# A helical minibinder for an HPF/RaiA family protein

The target is a ribosome-associated protein of the HPF/RaiA family from a Verrucomicrobiales bacterium.

Target sequence: MKLTLTHRNHAPSKSIVELIQKELEALKADLQIDEARVHMERSLTDSPPFTASFHLVTPGPDVIVNATDHTLRAAVLKAFQQIMNKISHRHSKRLHRREVAPAIELSRRRPAGGHRSRP

Starting design: GILENLGEALEKARVMARTGTEDNKEDFDQIYNSDVIYLRRLLRQAREQRRRGVAGAAEIEREAESMLRDSDELRRQFLANLAERRRREAA

A model of the two together, with the target as the first chain:
């Protein structure tokens, strides 16, 4: 995996770089990542001031997220949550649709005849 | 708005200052340094607007002054709690 870190108006500490590396490594269990581009920025005018932007290049669709918060750590963690949400949504849509829906469809039927049987 | 966002930042800083740990010092400093810059700028703008007779400027000035005092007090609290923790751990 090629990793590119860039920043503007605030250089990430060693602790933040280690957090990013650790969380990207953990993502490999769920996503093949060919390249990760991470931009970290401090706004001089806006509050919340910190933005973390991730662009993950994959064999499938790219994953692109942006998150903003009052500390860089919080922005980074929020961005990883957004990535995990996108991955989870893709997996749910692809693999297990049938296990999720059947009971709800039955409850949407009209009650005109009543539901007589119970399994 | 900017005052709501600064209030949110102050509440996060207040939580961090209660514990005053090495683990949250970097994050606390980020909030404090940003808040002070934004509050001083807001205060300067509010004072200029007050001189021009803009409605509401005096209230914004008072709020920015209050938040600056709170920010400085929270920094003192954070550092005092961190120093106390360091003393306890060295014992």
């Amino acid at each position: 995996m090629k990793l590119t870190l860039t920043h503007r108006n605030h250089a990430p500490s060693k602790s933040i770089v280690e957090l990013i590396q650790k969380e990207l490594e953990a993502l490999k269990a769920d996503l093949q990542i060919d390249e990760a581009r991470v931009h970290m920025e401090r706004s001089l005018t806006d509050s919340p001031p910190f933005t973390a932007s991730f662009h993950l290049v994959t064999p499938g669709p790219d994953v692109i997220v942006n998150a903003t918060d009052h500390t860089l750590r919080a922005a980074v963690l929020k961005a990883f949550q957004q990535i995990m949400n996108k991955i989870s949504h893709r997996h749910s849509k692809r693999l297990h649709r049938r296990e999720v829906a059947p009971a709800i469809e039955l409850s949407r039927r009209r009650p005109a005849g009543g539901h007589r049987s119970r399994p | 708005g900017i005052l709501e966002n600064l209030g949110e930042a102050l509440e996060k800083a207040r939580v961090m200052a209660r514990t005053g740990t090495e683990d949250n010092k970097e994050d606390f400093d980020q909030i404090y340094n940003s808040d002070v810059i934004y509050l001083r700028r807001l205060l300067r703008q509010a004072r200029e607007q007050r001189r021009r007779g803009v409605a509401g400027a005096a209230e914004i000035e008072r709020e920015a002054e209050s938040m600056l005092r709170d920010s400085d007090e929270l920094r003192r609290q954070f550092l005092a709690n961190l120093a106390e923790r360091r003393r306890r751990e060295a014992a």

All structures and binding outcomes here come from computation, with no experiment behind them.

The 91-residue binder uses two helices at the interface. On helix 1, N5 meets target S47, while E8, A9 and K12 surround target H70. On helix 2, E26 and D27 form salt bridges with target R73, Q30 reaches target H10, F50 and L72, I31 rests on target H70 and T71, and Y38 lies along the target's T45–S47 loop. Each trial mutates the parent sequence, the best design up to that point.

## The binding face and helix 3

Trial 1 combines Q30K, I31V and S34D. Q30 hydrogen-bonds to target H10 and the L72 backbone, I31 touches target H70 and T71, and S34 grazes target R42, P49 and F50. The combination greatly weakens predicted binding, leaving no reliable pose. Lysine cannot accept hydrogen bonds as glutamine does, and valine offers less packing, but the effects cannot be separated.

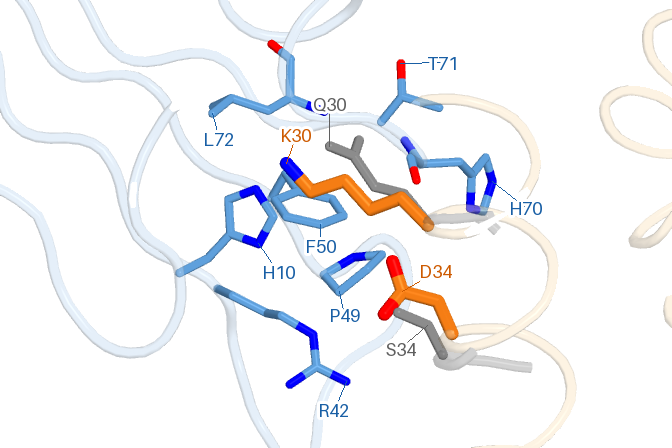
Q30K and S34D overlaid on the parent's pose near target H10, R42 and F50, with old side chains gray, new ones orange and target residues blue. The close-ups each come from a single predicted structure, whose polar contacts are dashed; the text follows the consensus of the predictions, so the two can differ.

Trial 2 makes A9S, K12R and D27N at positions touching target H70, T71 and R73. The modelled consequence for complex formation is a large loss, with placement uncertain. Neutralizing D27 removes its charge pairing with target R73, one plausible cause.

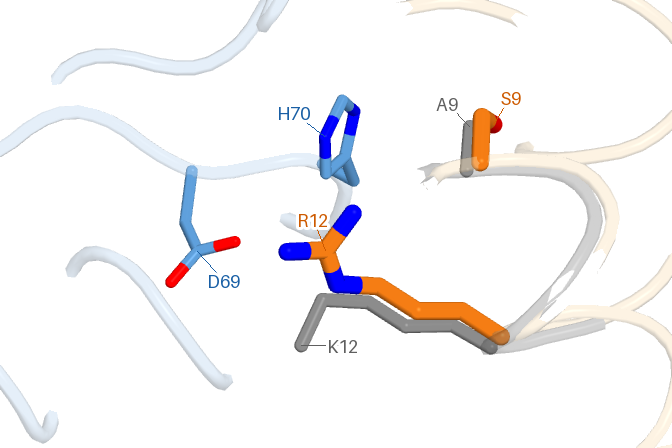
K12R and A9S overlaid on the parent's pose beside target D69 and H70.

Trial 3 makes A64V in helix 3, where alanine has no lasting target contact. Per the model, it probably impairs recognition severely, and no convincing complex emerges. Contacts do not explain this; branched valine may disturb the binder's own helix packing.

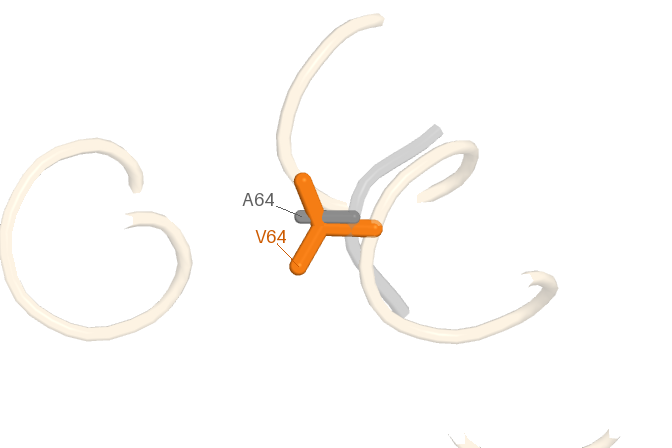
A64V, with no target residue close enough to draw.

Trial 4 introduces L6T, A9R and R41H. A9 lies against target H70, L6 brushes target S47, and R41 brushes target L44 and T45. The set probably impairs predicted binding heavily, and the pose is unresolved. Arginine may be too large for the space alanine occupies.

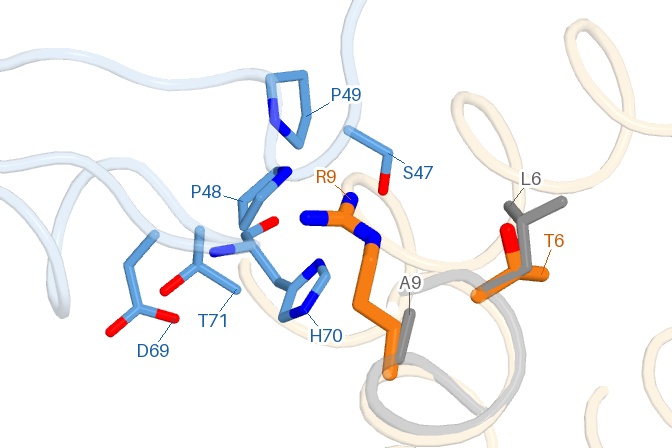
A9R and L6T overlaid on the parent's pose near target S47 and H70.

## Along the target's R42–F50 stretch, and outlying sites

Trial 5 brings T21S, S34H and S71H. Binder T21, in a loop, and S71, in helix 3, make no steady contact; S34 only skims target R42, P49 and F50. Against the parent sequence, the variant's predicted hold is firmer. H34 hydrogen-bonds to the target D46 backbone and packs against P49, while binder R41 gains a hydrogen bond to the target T45 backbone. Histidine's longer reach and polar ring plausibly suit this loop, though the distant mutations may contribute. All three carry forward.

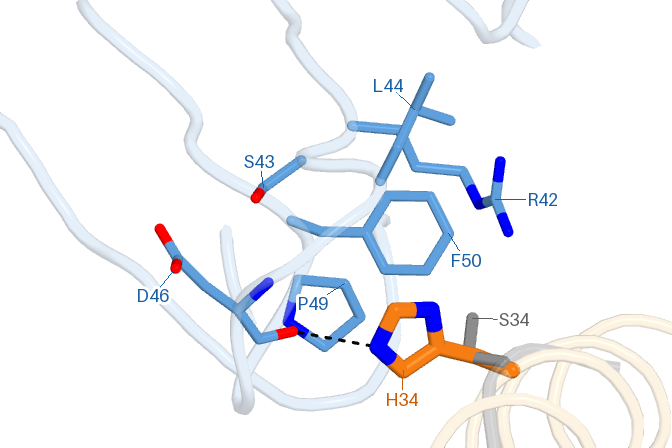
S34H among target R42, L44, D46 and P49.

Trial 6 makes E89A near the end of helix 3, clear of the target. It has no appreciable effect on predicted binding. A89 also makes no contact, and binder R41 loses its hydrogen bond to target T45, suggesting that bond matters little. E89 stays.

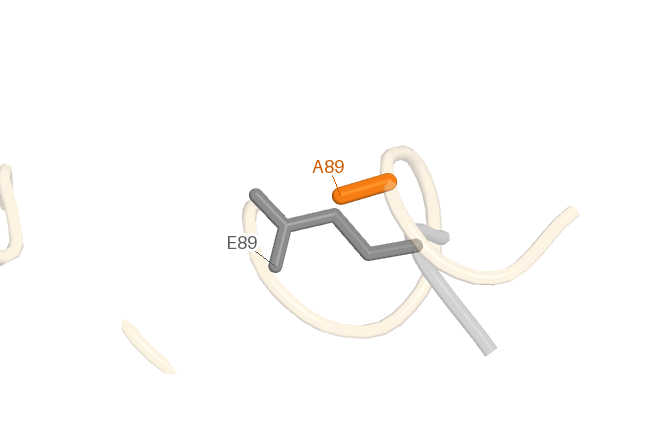
E89A, with no target residue within drawing range.

Trial 7 makes Y38L, replacing a ring that now lies on target T45 and D46. The computed result for complex formation is a gain. L38 touches only target T45, but binder H34 adds a hydrogen bond to target R42 and packing on L44, and binder L6 settles against target S47. The R41 hydrogen bond disappears. The smaller, helix-friendly leucine may let its neighbors seat more closely. L38 joins the parent sequence.

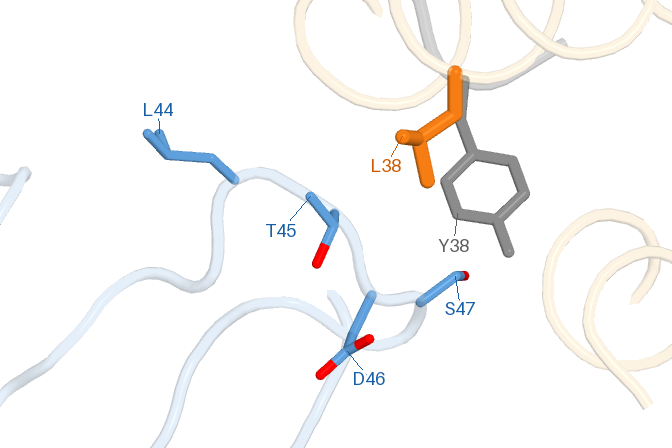
Y38L beside target L44, T45, D46 and S47.

## Across helices 1 and 2

Trial 8 combines L6N, D27N and L38P, whose original residues meet target S47, T71 with R73, and T45, respectively. The model suggests sharply impaired recognition and finds no dependable pose. Proline probably distorts helix 2, while the asparagines sacrifice a nonpolar contact and a salt bridge.

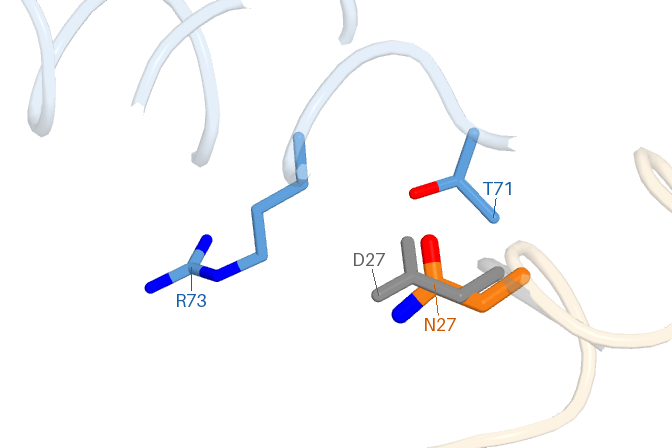
D27N beside target T71 and R73.

Trial 9 makes N5Q, E26L and L38I. N5 now packs on target S47 and P48 and hydrogen-bonds to the S47 backbone and, through its own backbone, to H70. E26 engages target S13 and R73, and L38 touches target T45. Predicted binding probably suffers greatly. Q5 keeps the packing without the hydrogen bonds, L26 loses contact, and I38 still meets target T45. Binder L6 and Q30 also lose packing on target S47 and H10. The missing polar interactions are a likely cause.

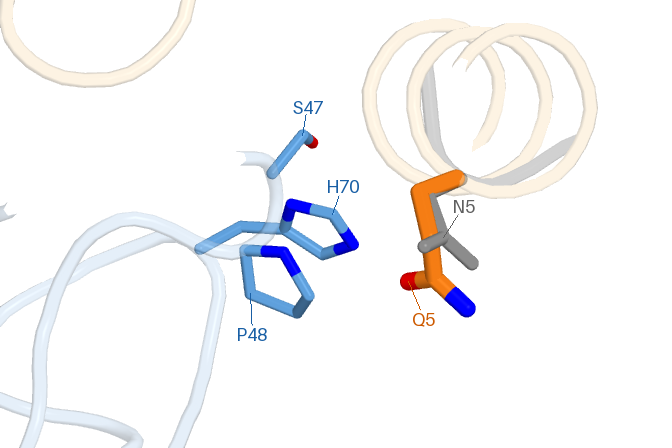
N5Q near target S47, P48 and H70.

Trial 10 makes E8D, shortening a side chain that packs against and hydrogen-bonds to target H70. The modelled hold is neither firmer nor looser than the parent's. D8 leaves H70 and forms a salt bridge with target R118, which may compensate. E8 is retained.

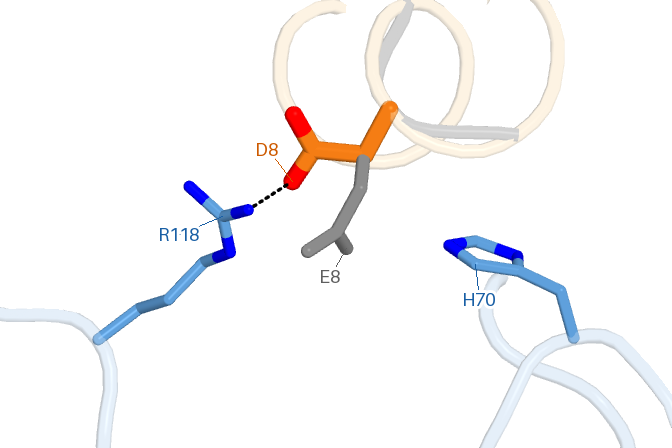
E8D with target H70 and R118.

Trial 11 introduces N5F, Q30N and I31F, at positions facing target S47 and P48, H10 and F50, and H70 and T71, respectively. The mutations weaken predicted binding drastically, and no trustworthy pose remains. The rings may crowd the interface, and asparagine may fall short of glutamine's partners.

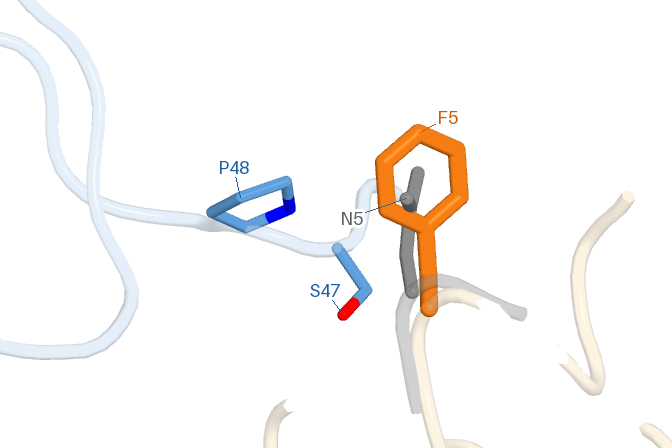
N5F overlaid on the parent's pose near target S47 and P48.

Trial 12 makes N5R, E8N and A9V. All three original residues contact target H70, and N5 also holds target S47 and P48. For the computed complex, this is a large loss. R5 keeps only packing on target S47, N8 disengages, V9 still touches target H70, and binder L6 leaves target S47. Losing the hydrogen bonds of helix 1 probably contributes.

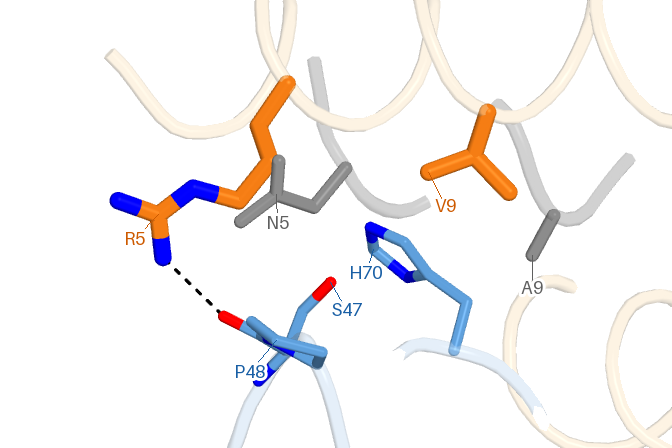
N5R and A9V beside target S47, P48 and H70.

Trial 13 makes Q30W alone. Glutamine packs on target H10 and F50 and hydrogen-bonds to H10 and the L72 backbone. According to the model, recognition is probably much impaired. W30 packs against target H10, R42 and F50, but the hydrogen bonds vanish. This site apparently needs a well-placed amide more than extra surface.

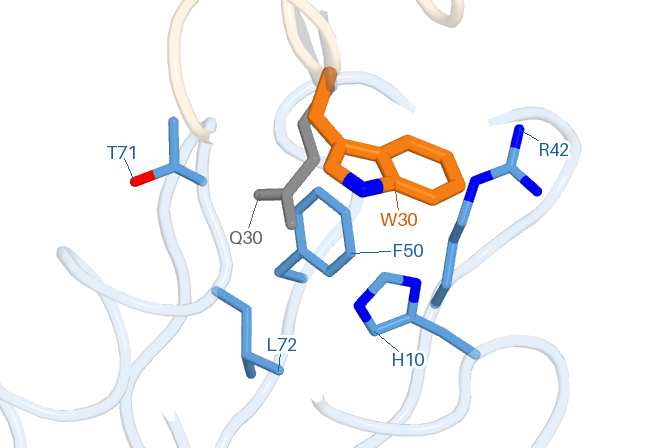
Q30W among target H10, R42, F50 and L72.

## Around target H70 and R73

Trial 14 combines L6Q, A9L and E26K, replacing contacts with target S47, H70, and S13 with R73, respectively. The combination probably does major harm to predicted binding, and the binder has no settled position. Lysine may repel target R73, and leucine may crowd target H70.

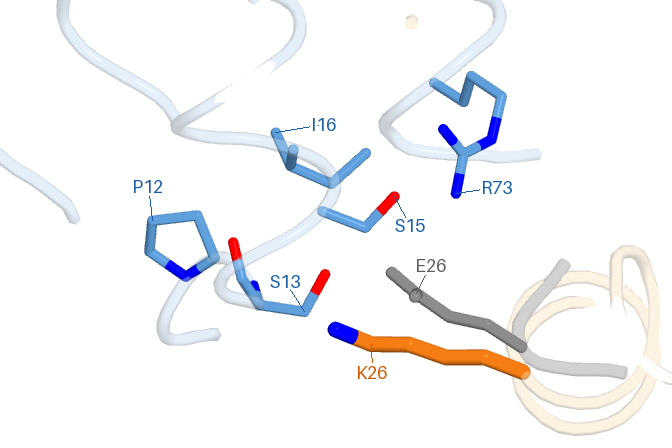
E26K overlaid on the parent's pose near target S13, I16 and R73.

Trial 15 makes A9S, K12I and L38D. A9 and K12 flank target H70, and L38 rests on target T45. The predicted hold is far looser than the parent's, without a credible pose. Aspartate forms helices less readily than leucine and brings negative charge near target D46, though the helix 1 mutations could matter as much.

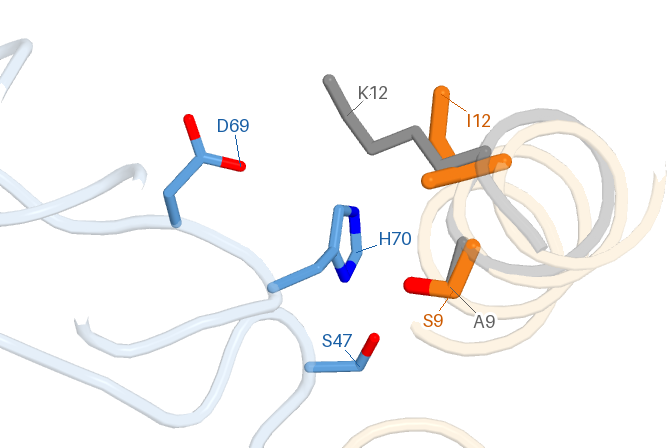
K12I and A9S overlaid on the parent's pose near target D69 and H70.

Trial 16 makes E11R at a helix 1 position without steady target contact. Predicted binding is essentially unaffected. R11 also stays clear, which probably explains why the charge reversal is tolerated, and binder L38 picks up target S47. The parent sequence is unchanged.

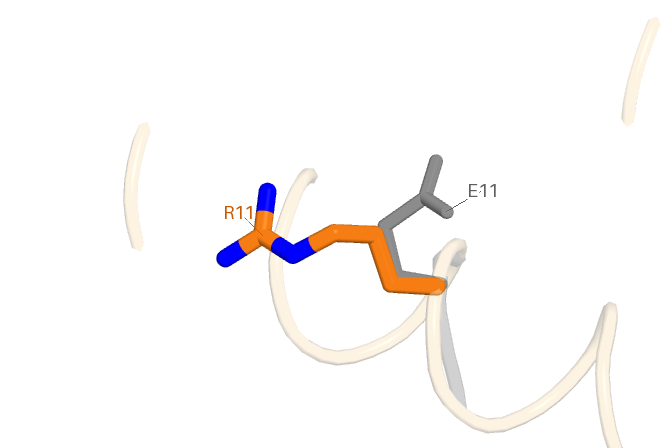
E11R, with no target residue near enough to show.

Trial 17 introduces A9Q, Q30E and R41I. A9 touches target H70, Q30 bridges target H10 and L72, and R41 lightly meets target L44 and T45. The modelled outcome is a large loss in complex formation, with no reliable placement. Glutamate keeps glutamine's shape but lacks its hydrogen-bond donor, one possible reason.

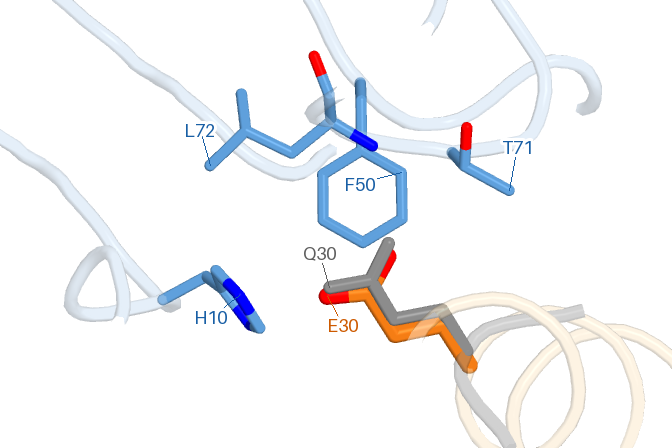
Q30E overlaid on the parent's pose among target H10, F50, T71 and L72.

Trial 18 makes A9L, E26R and D27S, changing a contact with target H70 and both acidic partners of target R73. Per the model, recognition probably deteriorates severely, and the pose is undetermined. Target R73 would face another positive charge in place of its salt bridges, a likely penalty.

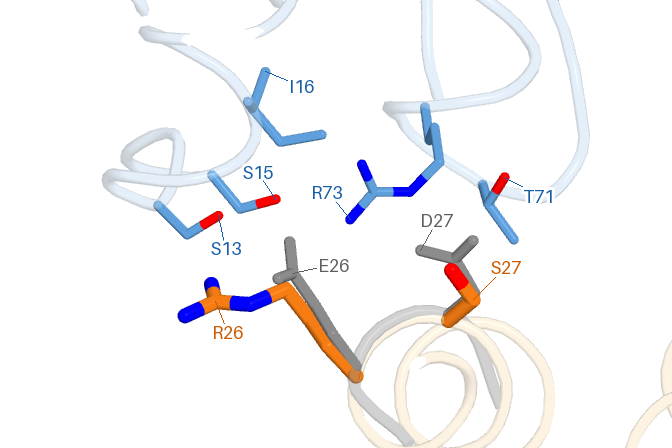
E26R and D27S overlaid on the parent's pose near target S13, T71 and R73.

## The middle of helix 2

Trial 19 combines Q30T, I31S and H34S. Q30 meets target H10, F50 and L72, I31 meets target H70 and T71, and H34 meets target R42, L44, D46 and P49. Predicted binding probably falls steeply. T30 and S31 only graze the surface. S34 hydrogen-bonds to target R42 and touches F50, but loses the other loop contacts. The shorter side chains likely leave the center underfilled.

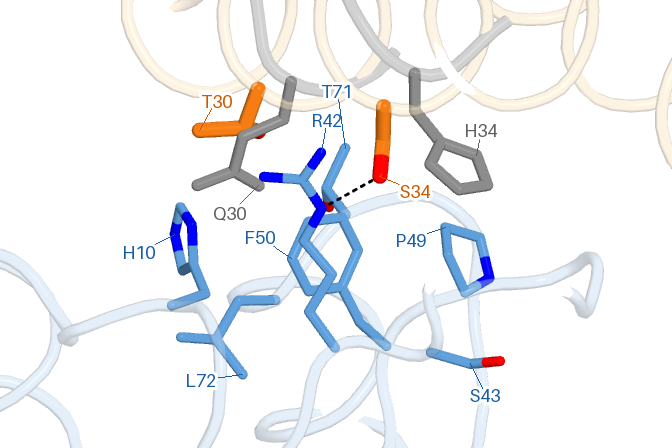
H34S and Q30T near target H10, R42, P49 and F50.

## What the target asks of a binder

The best design comes from trial 7 and carries T21S, S34H, Y38L and S71H. Its predicted binding is far better than the starting design's, and its interface is modelled with confidence.

Final design: GILENLGEALEKARVMARTGSEDNKEDFDQIYNHDVILLRRLLRQAREQRRRGVAGAAEIEREAESMLRDHDELRRQFLANLAERRRREAA

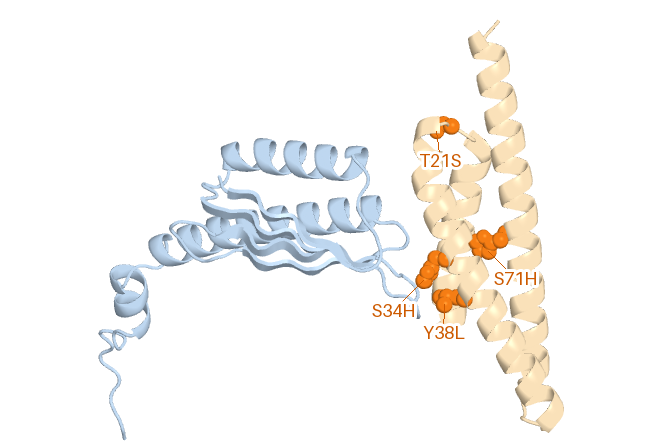
The final complex, with the target pale blue, the binder pale orange and side chains that differ from the start as orange spheres.

On helix 2, the predictions favor glutamine at 30 to hydrogen-bond with target H10 and the L72 backbone, and leucine over tyrosine at 38 against target T45. Single mutations support both preferences.

The other interface preferences rest largely on grouped mutations and are less certain. They point to acids at binder 26 and 27 for target R73, isoleucine at 31 against target H70 and T71, and histidine at 34 for the target's R42–P49 stretch. On helix 1, they favor N5 and L6 at target S47, and a small A9 with K12 beside target H70. Binder position 8 accepts either acid, and positions 11 and 89 tolerate the mutations tried.

The predictions argue against bulk or shortening at binder 30, larger residues at 9, loss of negative charge opposite target R73, and proline within helix 2. They also disfavor valine at binder 64, even though that position lies away from the target.